# Reading a minibinder interface, substitution by substitution

The target, a glyoxalase/fosfomycin resistance/dioxygenase domain-containing protein from Pseudomonas: MISHVFIGVNDFNRALVFYQGVMQILGLDLKFTDLERPWAGWKHPDTARPLFVVGKPFDGESATLGNGQMIALLAPNRQIVHNAHALALALDGTCEGVPGLRPEYHPNFYGAYFRDPEGNKLCVCCHDPE

The starting design, an 80-residue minibinder: GREEFLAMANEVYDAQSAEFGDVTREEFMEAAAEFYAQYGELAERMLEAYLKVRGDPEMLDVLQEYIFRQIQSMARRLRQ

Predicted starting complex, target first:
């Protein structure tokens, strides 16, 4: 359904450290990186798509936040949700919701919310009972 | 700088190698030096984060695993 997502960032090196950390803890592979363009993309090891791409905005202008946008990434279990949230905060992210159940979605939705260093909102979540 | 990054890498090896390591300390430290040479700006960002969270055991643990895996990945490439 989704081919890829793209997040525009202004400080690519800080963003790369942040996203590589989060993606590694989620078990996602760095598919490409180009420090000059700049951009980087991640994927699940077992599939060609979707790609999660971070880079300089195409039009050359500063990246800005889209109000109400959020990208949710799957974690394999609740401990990884905790670890990804802690790592995001260690890498200059900010907390938008501590790891926990969100039963308003469904009984086993377990998620954490944070922003990357530039304010882009993310969720890391899993859906299985534990 | 480079010297501080290598000191950090040595501490990271001590903390993480028993659980996640498949390279020697010598291989790991050679890889850390090469990582800094190729990706100095990224390495400085990692060092900055490390120094900020050294007093927080939970954040430090997840950050050390991340740094360890990045340097170990370089060590595996150099082995080939």
């Amino acid at each position: 359904m989704i081919s890829h997502v793209f997040i525009g960032v202004n400080d690519f090196n800080r963003a790369l450290v942040f996203y590589q950390g989060v993606m590694q803890i989620l078990g996602l592979d760095l598919k490409f990186t180009d420090l000059e363009r700049p951009w980087a993309g991640w994927k699940h090891p077992d599939t060609a798509r979707p790609l999660f791409v971070v880079g300089k905005p195409f039009d050359g202008e500063s990246a800005t936040l889209g109000n109400g946008q959020m990208i949710a990434l799957l974690a394999p279990n609740r401990q990884i949700v905790h670890n990804a949230h802690a790592l995001a905060l260690a890498l200059d992210g900010t907390c938008e919701g501590v790891p926990g159940l969100r039963p308003e979605y469904h009984p086993n939705f377990y998620g954490a919310y944070f922003r990357d260093p530039e304010g882009n909102k993310l969720c890391v979540c899993c859906h299985d009972p534990e | 700088g480079r010297e501080e990054f290598l000191a950090m890498a040595n501490e990271v090896y001590d903390a993480q190698s028993a659980e996640f390591g498949d390279v020697t300390r010598e291989e790991f430290m050679e890889a850390a030096a090469e990582f800094y040479a190729q990706y100095g700006e990224l390495a400085e960002r990692m060092l900055e984060a490390y120094l900020k969270v050294r007093g927080d055991p939970e954040m430090l643990d997840v950050l050390q695993e991340y740094i360890f895996r990045q340097i170990q990945s370089m060590a595996r490439r150099l082995r080939q």

The site centers on two helical stretches of the target, N13 to Q24 and H82 to L91, with D11 and D92 at its margins. It mixes nonpolar side chains, such as V17, L87 and A90, with polar and charged ones. The binder faces it with helices 3 and 4.

All structures and changes in binding here come from computation, not experiment. Each round makes one or more substitutions in the parent, meaning the best design so far, and compares the result with it. Substitutions are always in the binder.

## Helix 3, from end to end

Q: What does E41T do in round 1?

A: It is predicted to destabilize the complex. Binder E41 hydrogen-bonds to target N13, whereas the shorter threonine only rests against it. The missing bond may contribute, though one substitution cannot establish that it is needed. The parent keeps E41.

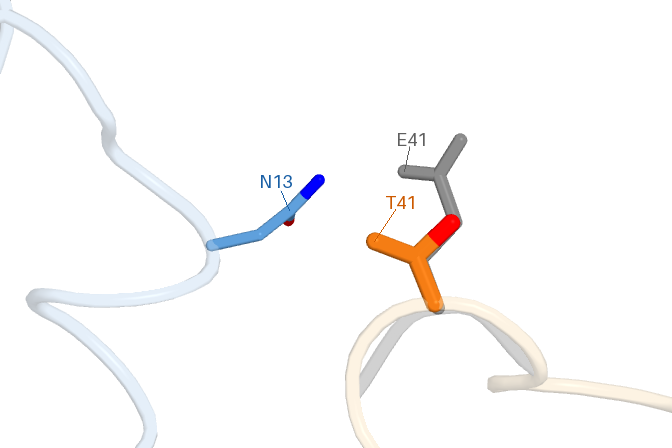
E41T beside target N13, with the old side chain in gray, the new one in orange and target residues in blue. Here and below, any dashes link polar atoms that lie close in one sampled model; some don't hold up in repeat predictions, and the text doesn't count them.

Q: How does K52R fare in round 2?

A: It brings a predicted gain. Binder K52 forms a salt bridge with target D92. Arginine preserves that bridge and adds a hydrogen bond to the backbone of target A90, probably because its broad guanidinium group can serve both partners at once. K52R enters the parent.

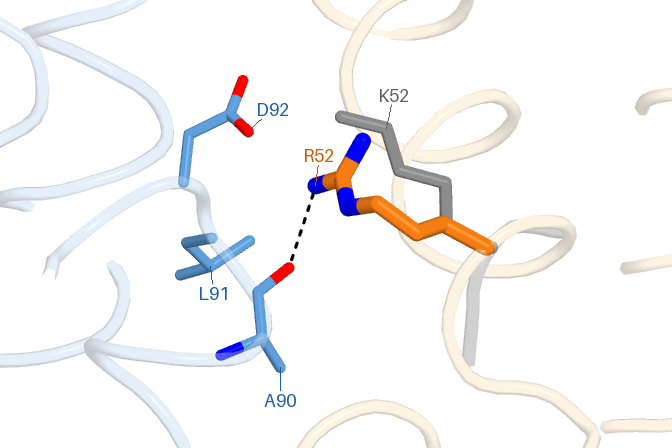
K52R with target A90, L91 and D92.

Q: Round 3 combines E41R/M46I/V53I. What follows?

A: A large predicted loss. Binder R41 only grazes target N13, without the glutamate's hydrogen bond. I46 stays marginal to target V17, and I53 touches target A90 as valine does. The binder shifts, however, and its L42 and R45 lose their hold on target V17. No single substitution can be blamed, and none is kept.

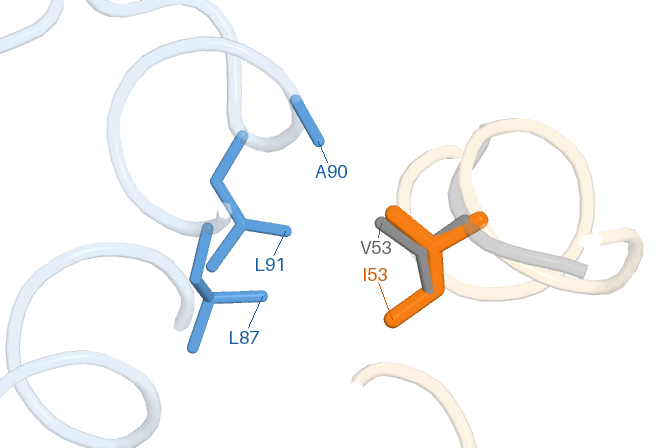
V53I near target L87, A90 and L91, with the old binder laid onto the new pose.

## Across the two-helix face

Q: Round 4 tries Q70L in helix 4. What is the effect?

A: It is predicted to destabilize the complex greatly. Binder Q70 hydrogen-bonds to target Q24, while leucine has no polar group and finds no lasting contact. Farther away, binder E41 loses its bond to target N13, and binder L42 and R45 leave target V17. The cost may lie in this wider rearrangement more than in the local bond. Q70 stays.

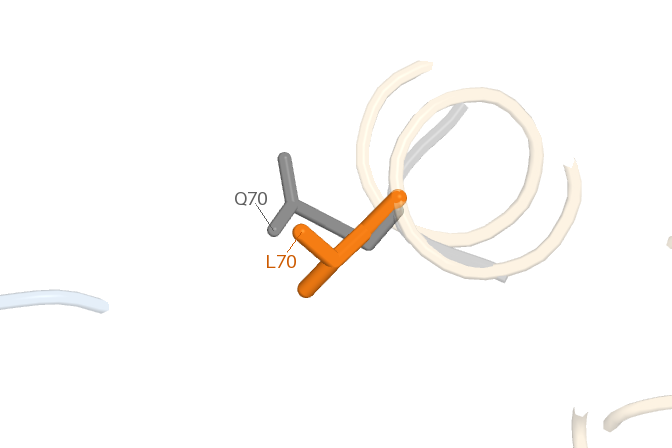
Q70L, with the old binder laid onto the new pose and no target residue close enough to draw.

Q: What comes of Y39W/V53T/L63A in round 5?

A: The predicted loss is large, and the variant cannot be placed reliably on the target. In the parent, the binder's loop residue Y39 touches target L35, its V53 meets target A90, and its L63 lies against target L87 and L91. A bulkier ring, a more polar group and a shortened side chain could each disturb these nonpolar contacts, but their effects are inseparable here. All are dropped.

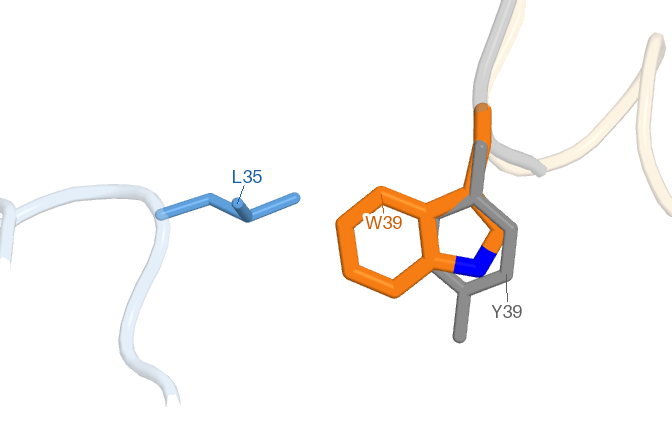
Y39W near target L35, with the variant laid onto the earlier design's pose.

Q: And R45D/A49G/M59R in round 6?

A: This set is predicted to destabilize the complex severely, leaving its arrangement uncertain. Aspartate would put a negative charge where binder R45 pairs with target D11. Glycine tends to weaken a helix, here at binder A49, which skims target A90 and L91. Arginine would bring charge to where binder M59 covers target L89 and A90. Any of these might contribute, and the parent stands.

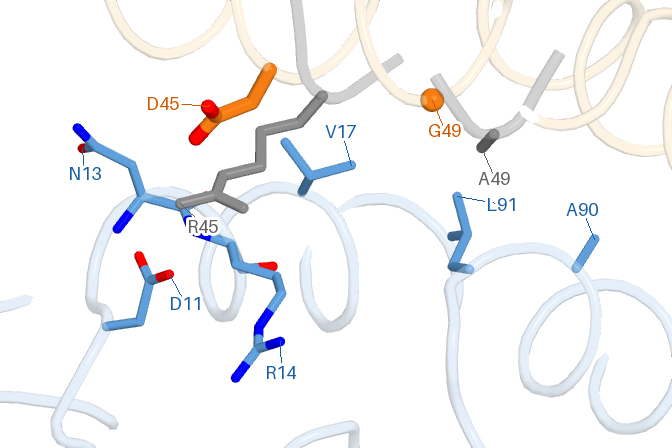
R45D/A49G with target D11, N13, R14, V17, A90 and L91.

Q: Where does L42F/R45W/E58R lead in round 7?

A: To a large predicted loss, with no trustworthy model of the complex. In the parent, binder L42 and R45 both touch target V17, and binder E58 lies against target A86. Two aromatic rings a helical turn apart might crowd each other, but the charge reversal at 58 could also matter. The set is discarded.

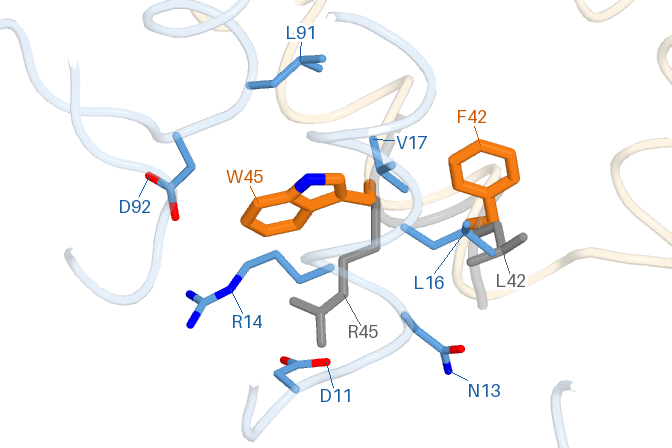
L42F/R45W with target D11, N13, R14, L16, V17, L91 and D92.

## Along helix 4

Q: What happens with M59S in round 8?

A: It is predicted to destabilize the complex. Binder M59 stretches over target L89 and A90, whereas the small, polar serine merely brushes target L87. The binder moves, losing the bond from its R52 to target A90 and the contacts of its L42 and R45 with target V17. Methionine's nonpolar reach may help seat the helix, and it is retained.

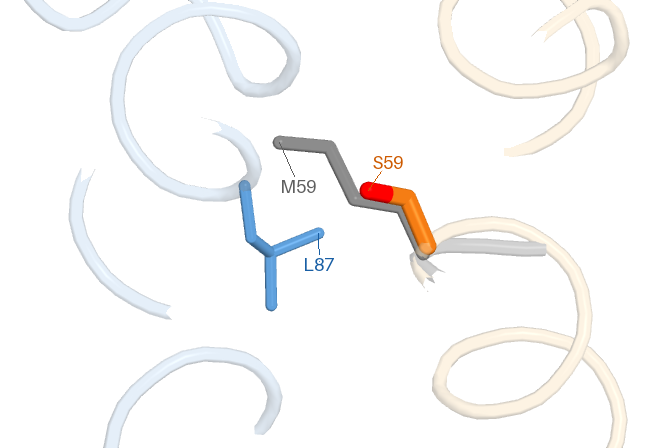
M59S near target L87, with the old binder laid onto the new pose.

Q: How does round 9's E65S compare with the parent?

A: It gives a large predicted loss. Both glutamate and serine make only glancing contact with target Q24, so the local contacts do not explain this. Elsewhere, binder E58 and V62 leave target A86, and binder R45 leaves target V17. Serine's weaker preference for helices is one possible cause. E65 remains.

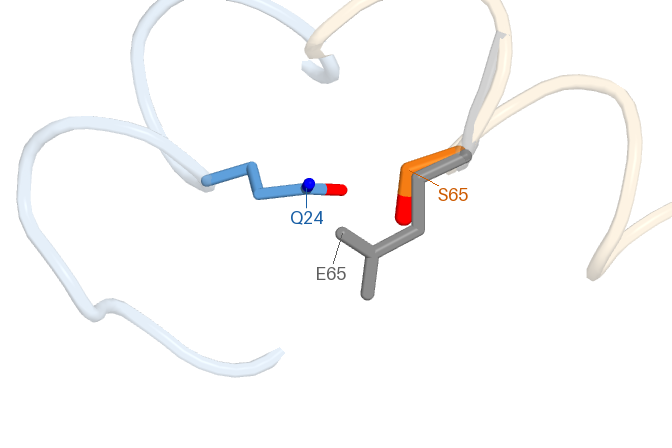
E65S near target Q24, with the old binder laid onto the new pose.

## Around the target's V17 and A90

Q: Round 10 makes Q16M/L42F/M46L. What is the result?

A: The combination is predicted to stabilize the complex. Binder position 16, in helix 1, has no persistent target contact before or after. F42 lies against target L16 and V17, giving up leucine's contact with N13, and L46 remains at the fringe of target V17. Binder Y66 gains a hydrogen bond to the backbone of target G21, while binder Y39 and L63 let go of target L35 and L91, respectively.

A phenyl ring plausibly suits the nonpolar patch, but the credit belongs to the set. L42F also appears in round 7, which shows how little a combined loss says about one member. All three substitutions join the parent.

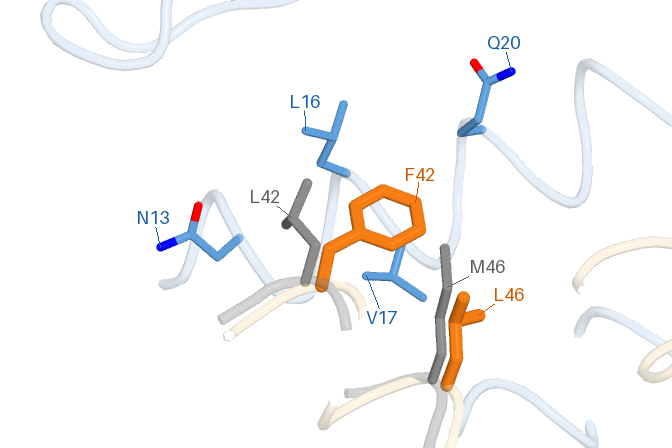
L42F/M46L with target N13, L16, V17 and Q20.

Q: What does R45Y do in round 11?

A: The outcome is a large predicted loss. Binder R45 forms a salt bridge with target D11 and touches target R14 and V17, despite sharing R14's charge. Tyrosine gives up the bridge and touches target N13, R14 and V17. Binder F42 loses target L16, and binder Y66 loses both its bond to target V17 and its contact with Q20. The rigid ring may unsettle its neighbors. R45 is kept.

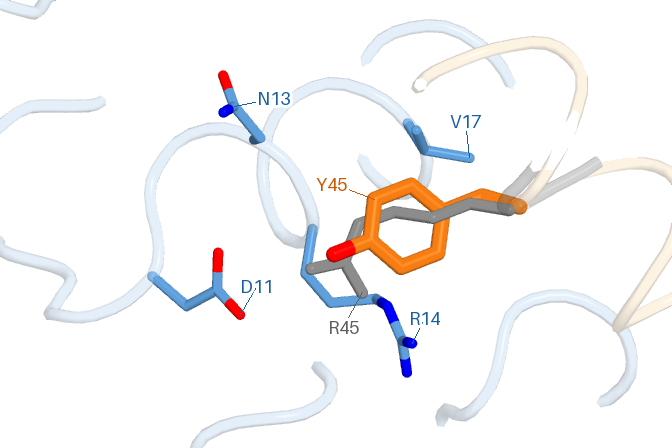
R45Y with target D11, N13, R14 and V17.

Q: How does M59V perform in round 12?

A: Valine is predicted to destabilize the complex. It only skims target A86 and A90, where methionine lies firmly against L89 and A90, and binder E58 and V62 lose target A86. Together with M59S, this suggests that position 59 needs length, and that being nonpolar is not enough. M59 stays.

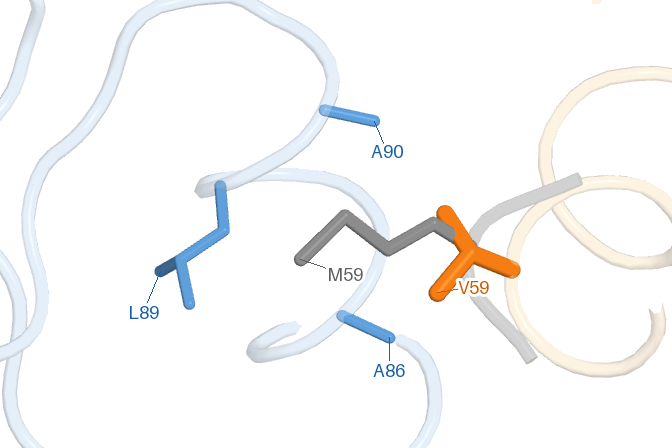
M59V with target A86, L89 and A90.

Q: What is the effect of E41G in round 13?

A: Predicted stability is essentially unchanged. Glycine gives up the hydrogen bond and packing with target N13, but also removes a negative charge near target D11, so the effects may cancel. The N13 bond appears dispensable in this parent, and its absence may not fully explain round 1. With no gain, E41 is retained.

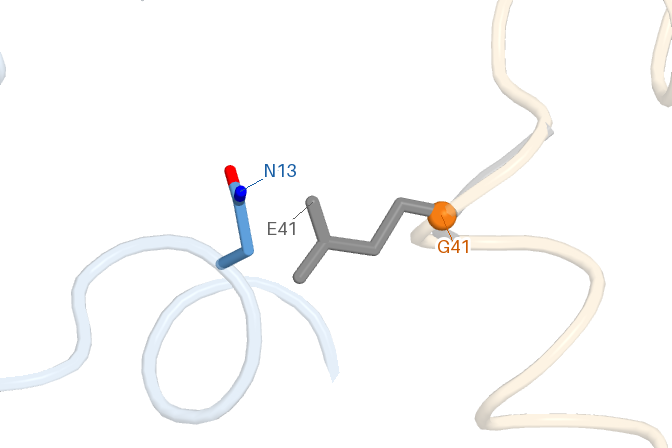
E41G beside target N13.

## The target's L87 and the flanking surface

Q: Round 14 introduces V62W. How does it fare?

A: It is predicted to destabilize the complex strongly, and no dependable placement emerges. Binder V62 nestles among target N83, A86 and L87. Tryptophan is probably too large for a spot where the helices approach so closely. The parent keeps valine.

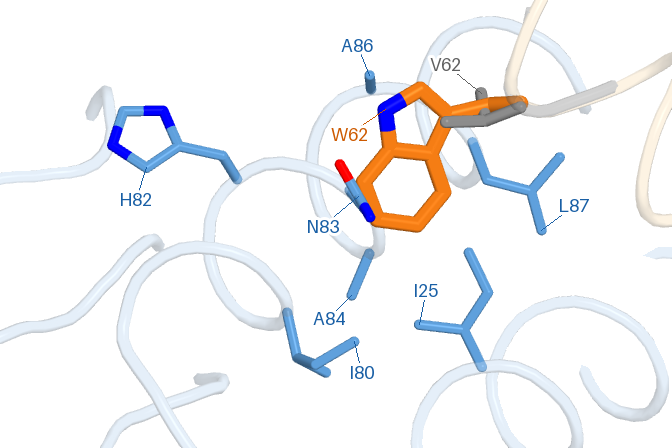
V62W near target I25, N83, A86 and L87, among others, with the variant laid onto the earlier design's pose.

Q: Round 15 applies Q70L to the current parent. What happens?

A: There is no appreciable predicted change. Leucine again forfeits the hydrogen bond to target Q24, but it stays within grazing distance, and binder Y66 gains contact with that residue. The contacts lost elsewhere in round 4 are not reported lost here, perhaps because Q16M/L42F/M46L steadies the interface. A substitution's cost can depend on its background. Q70 stays.

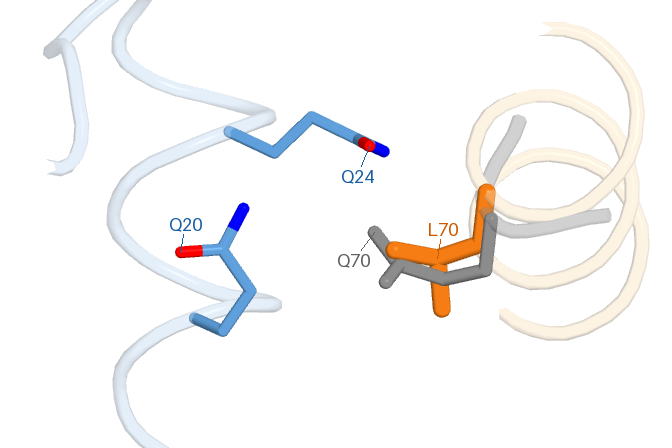
Q70L with target Q20 and Q24.

Q: What comes of R45I in round 16?

A: A predicted gain. Isoleucine gives up the salt bridge with target D11, removes a positive charge beside target R14, and fits against target N13, R14 and V17. Binder E48 now forms a salt bridge with R14, binder L46 settles onto target V17, and binder E41 no longer sits near target D11.

Tyrosine also removes the charge and touches the same residues, so isoleucine's compact shape is the likely difference. R45I is carried forward.

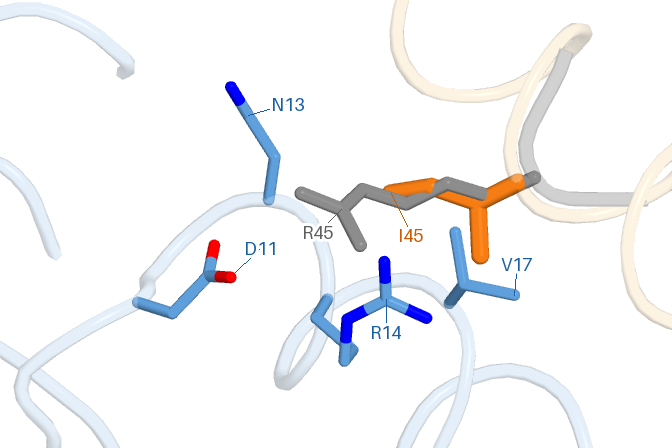
R45I with target D11, N13, R14 and V17.

Q: What does Y66S do in round 17?

A: It produces a large predicted loss. Binder Y66 hydrogen-bonds to the backbone of target V17 and G21 and lies against target Q20, G21, L87 and L91, spanning both helical stretches. Serine has a hydroxyl but lacks the ring and the reach, and only brushes target Q20 and Q24. Binder E41 and V53 also lose target N13 and A90, respectively, suggesting that tyrosine anchors the whole interface. Y66 is kept.

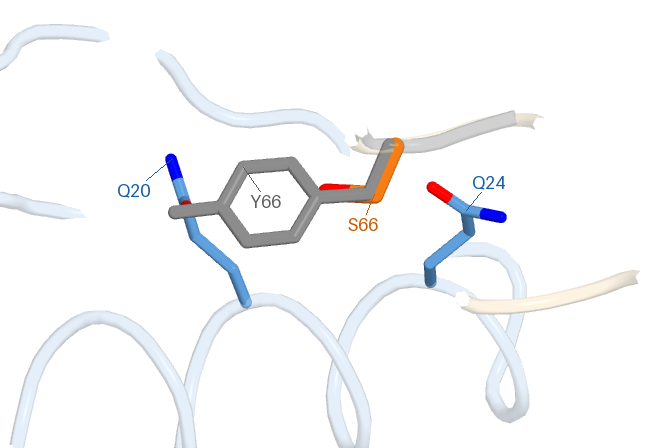
Y66S near target Q20 and Q24, with the old binder laid onto the new pose.

## The complex as a whole

The best design carries Q16M/L42F/R45I/M46L/K52R. It has a confidently modelled interface and a large predicted gain over the start.

Its sequence: GREEFLAMANEVYDAMSAEFGDVTREEFMEAAAEFYAQYGEFAEILLEAYLRVRGDPEMLDVLQEYIFRQIQSMARRLRQ

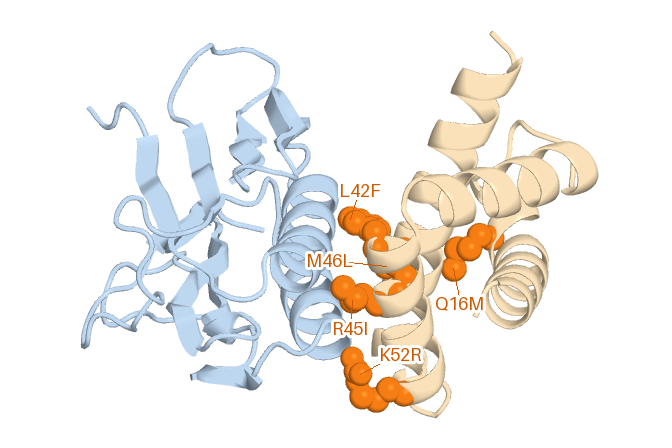
The whole final complex, with the target in pale blue, the binder in pale orange and side chains that differ from the start as orange spheres.

## What this target wants

The predictions favor a closely fitted nonpolar center. On binder helix 4, that means tyrosine at 66 to span the target's helices and bond to their backbone at V17 and G21, a small side chain such as valine at 62 against target A86 and L87, and a long nonpolar one such as methionine at 59 over target L89 and A90.

On helix 3, they favor compact isoleucine at 45 beside target V17, accompanied by F42 and L46, although those two are supported only as part of a set. Charge suits the rim, where binder R52 reaches target D92 and the A90 backbone, and binder E48 pairs with target R14. The hydrogen bonds from binder 41 and 70 appear optional in some backgrounds.

The predictions argue against large rings at binder 45 or 62, short side chains at 59 or 66, threonine at 41, and serine at 65, even though that position hardly meets the target.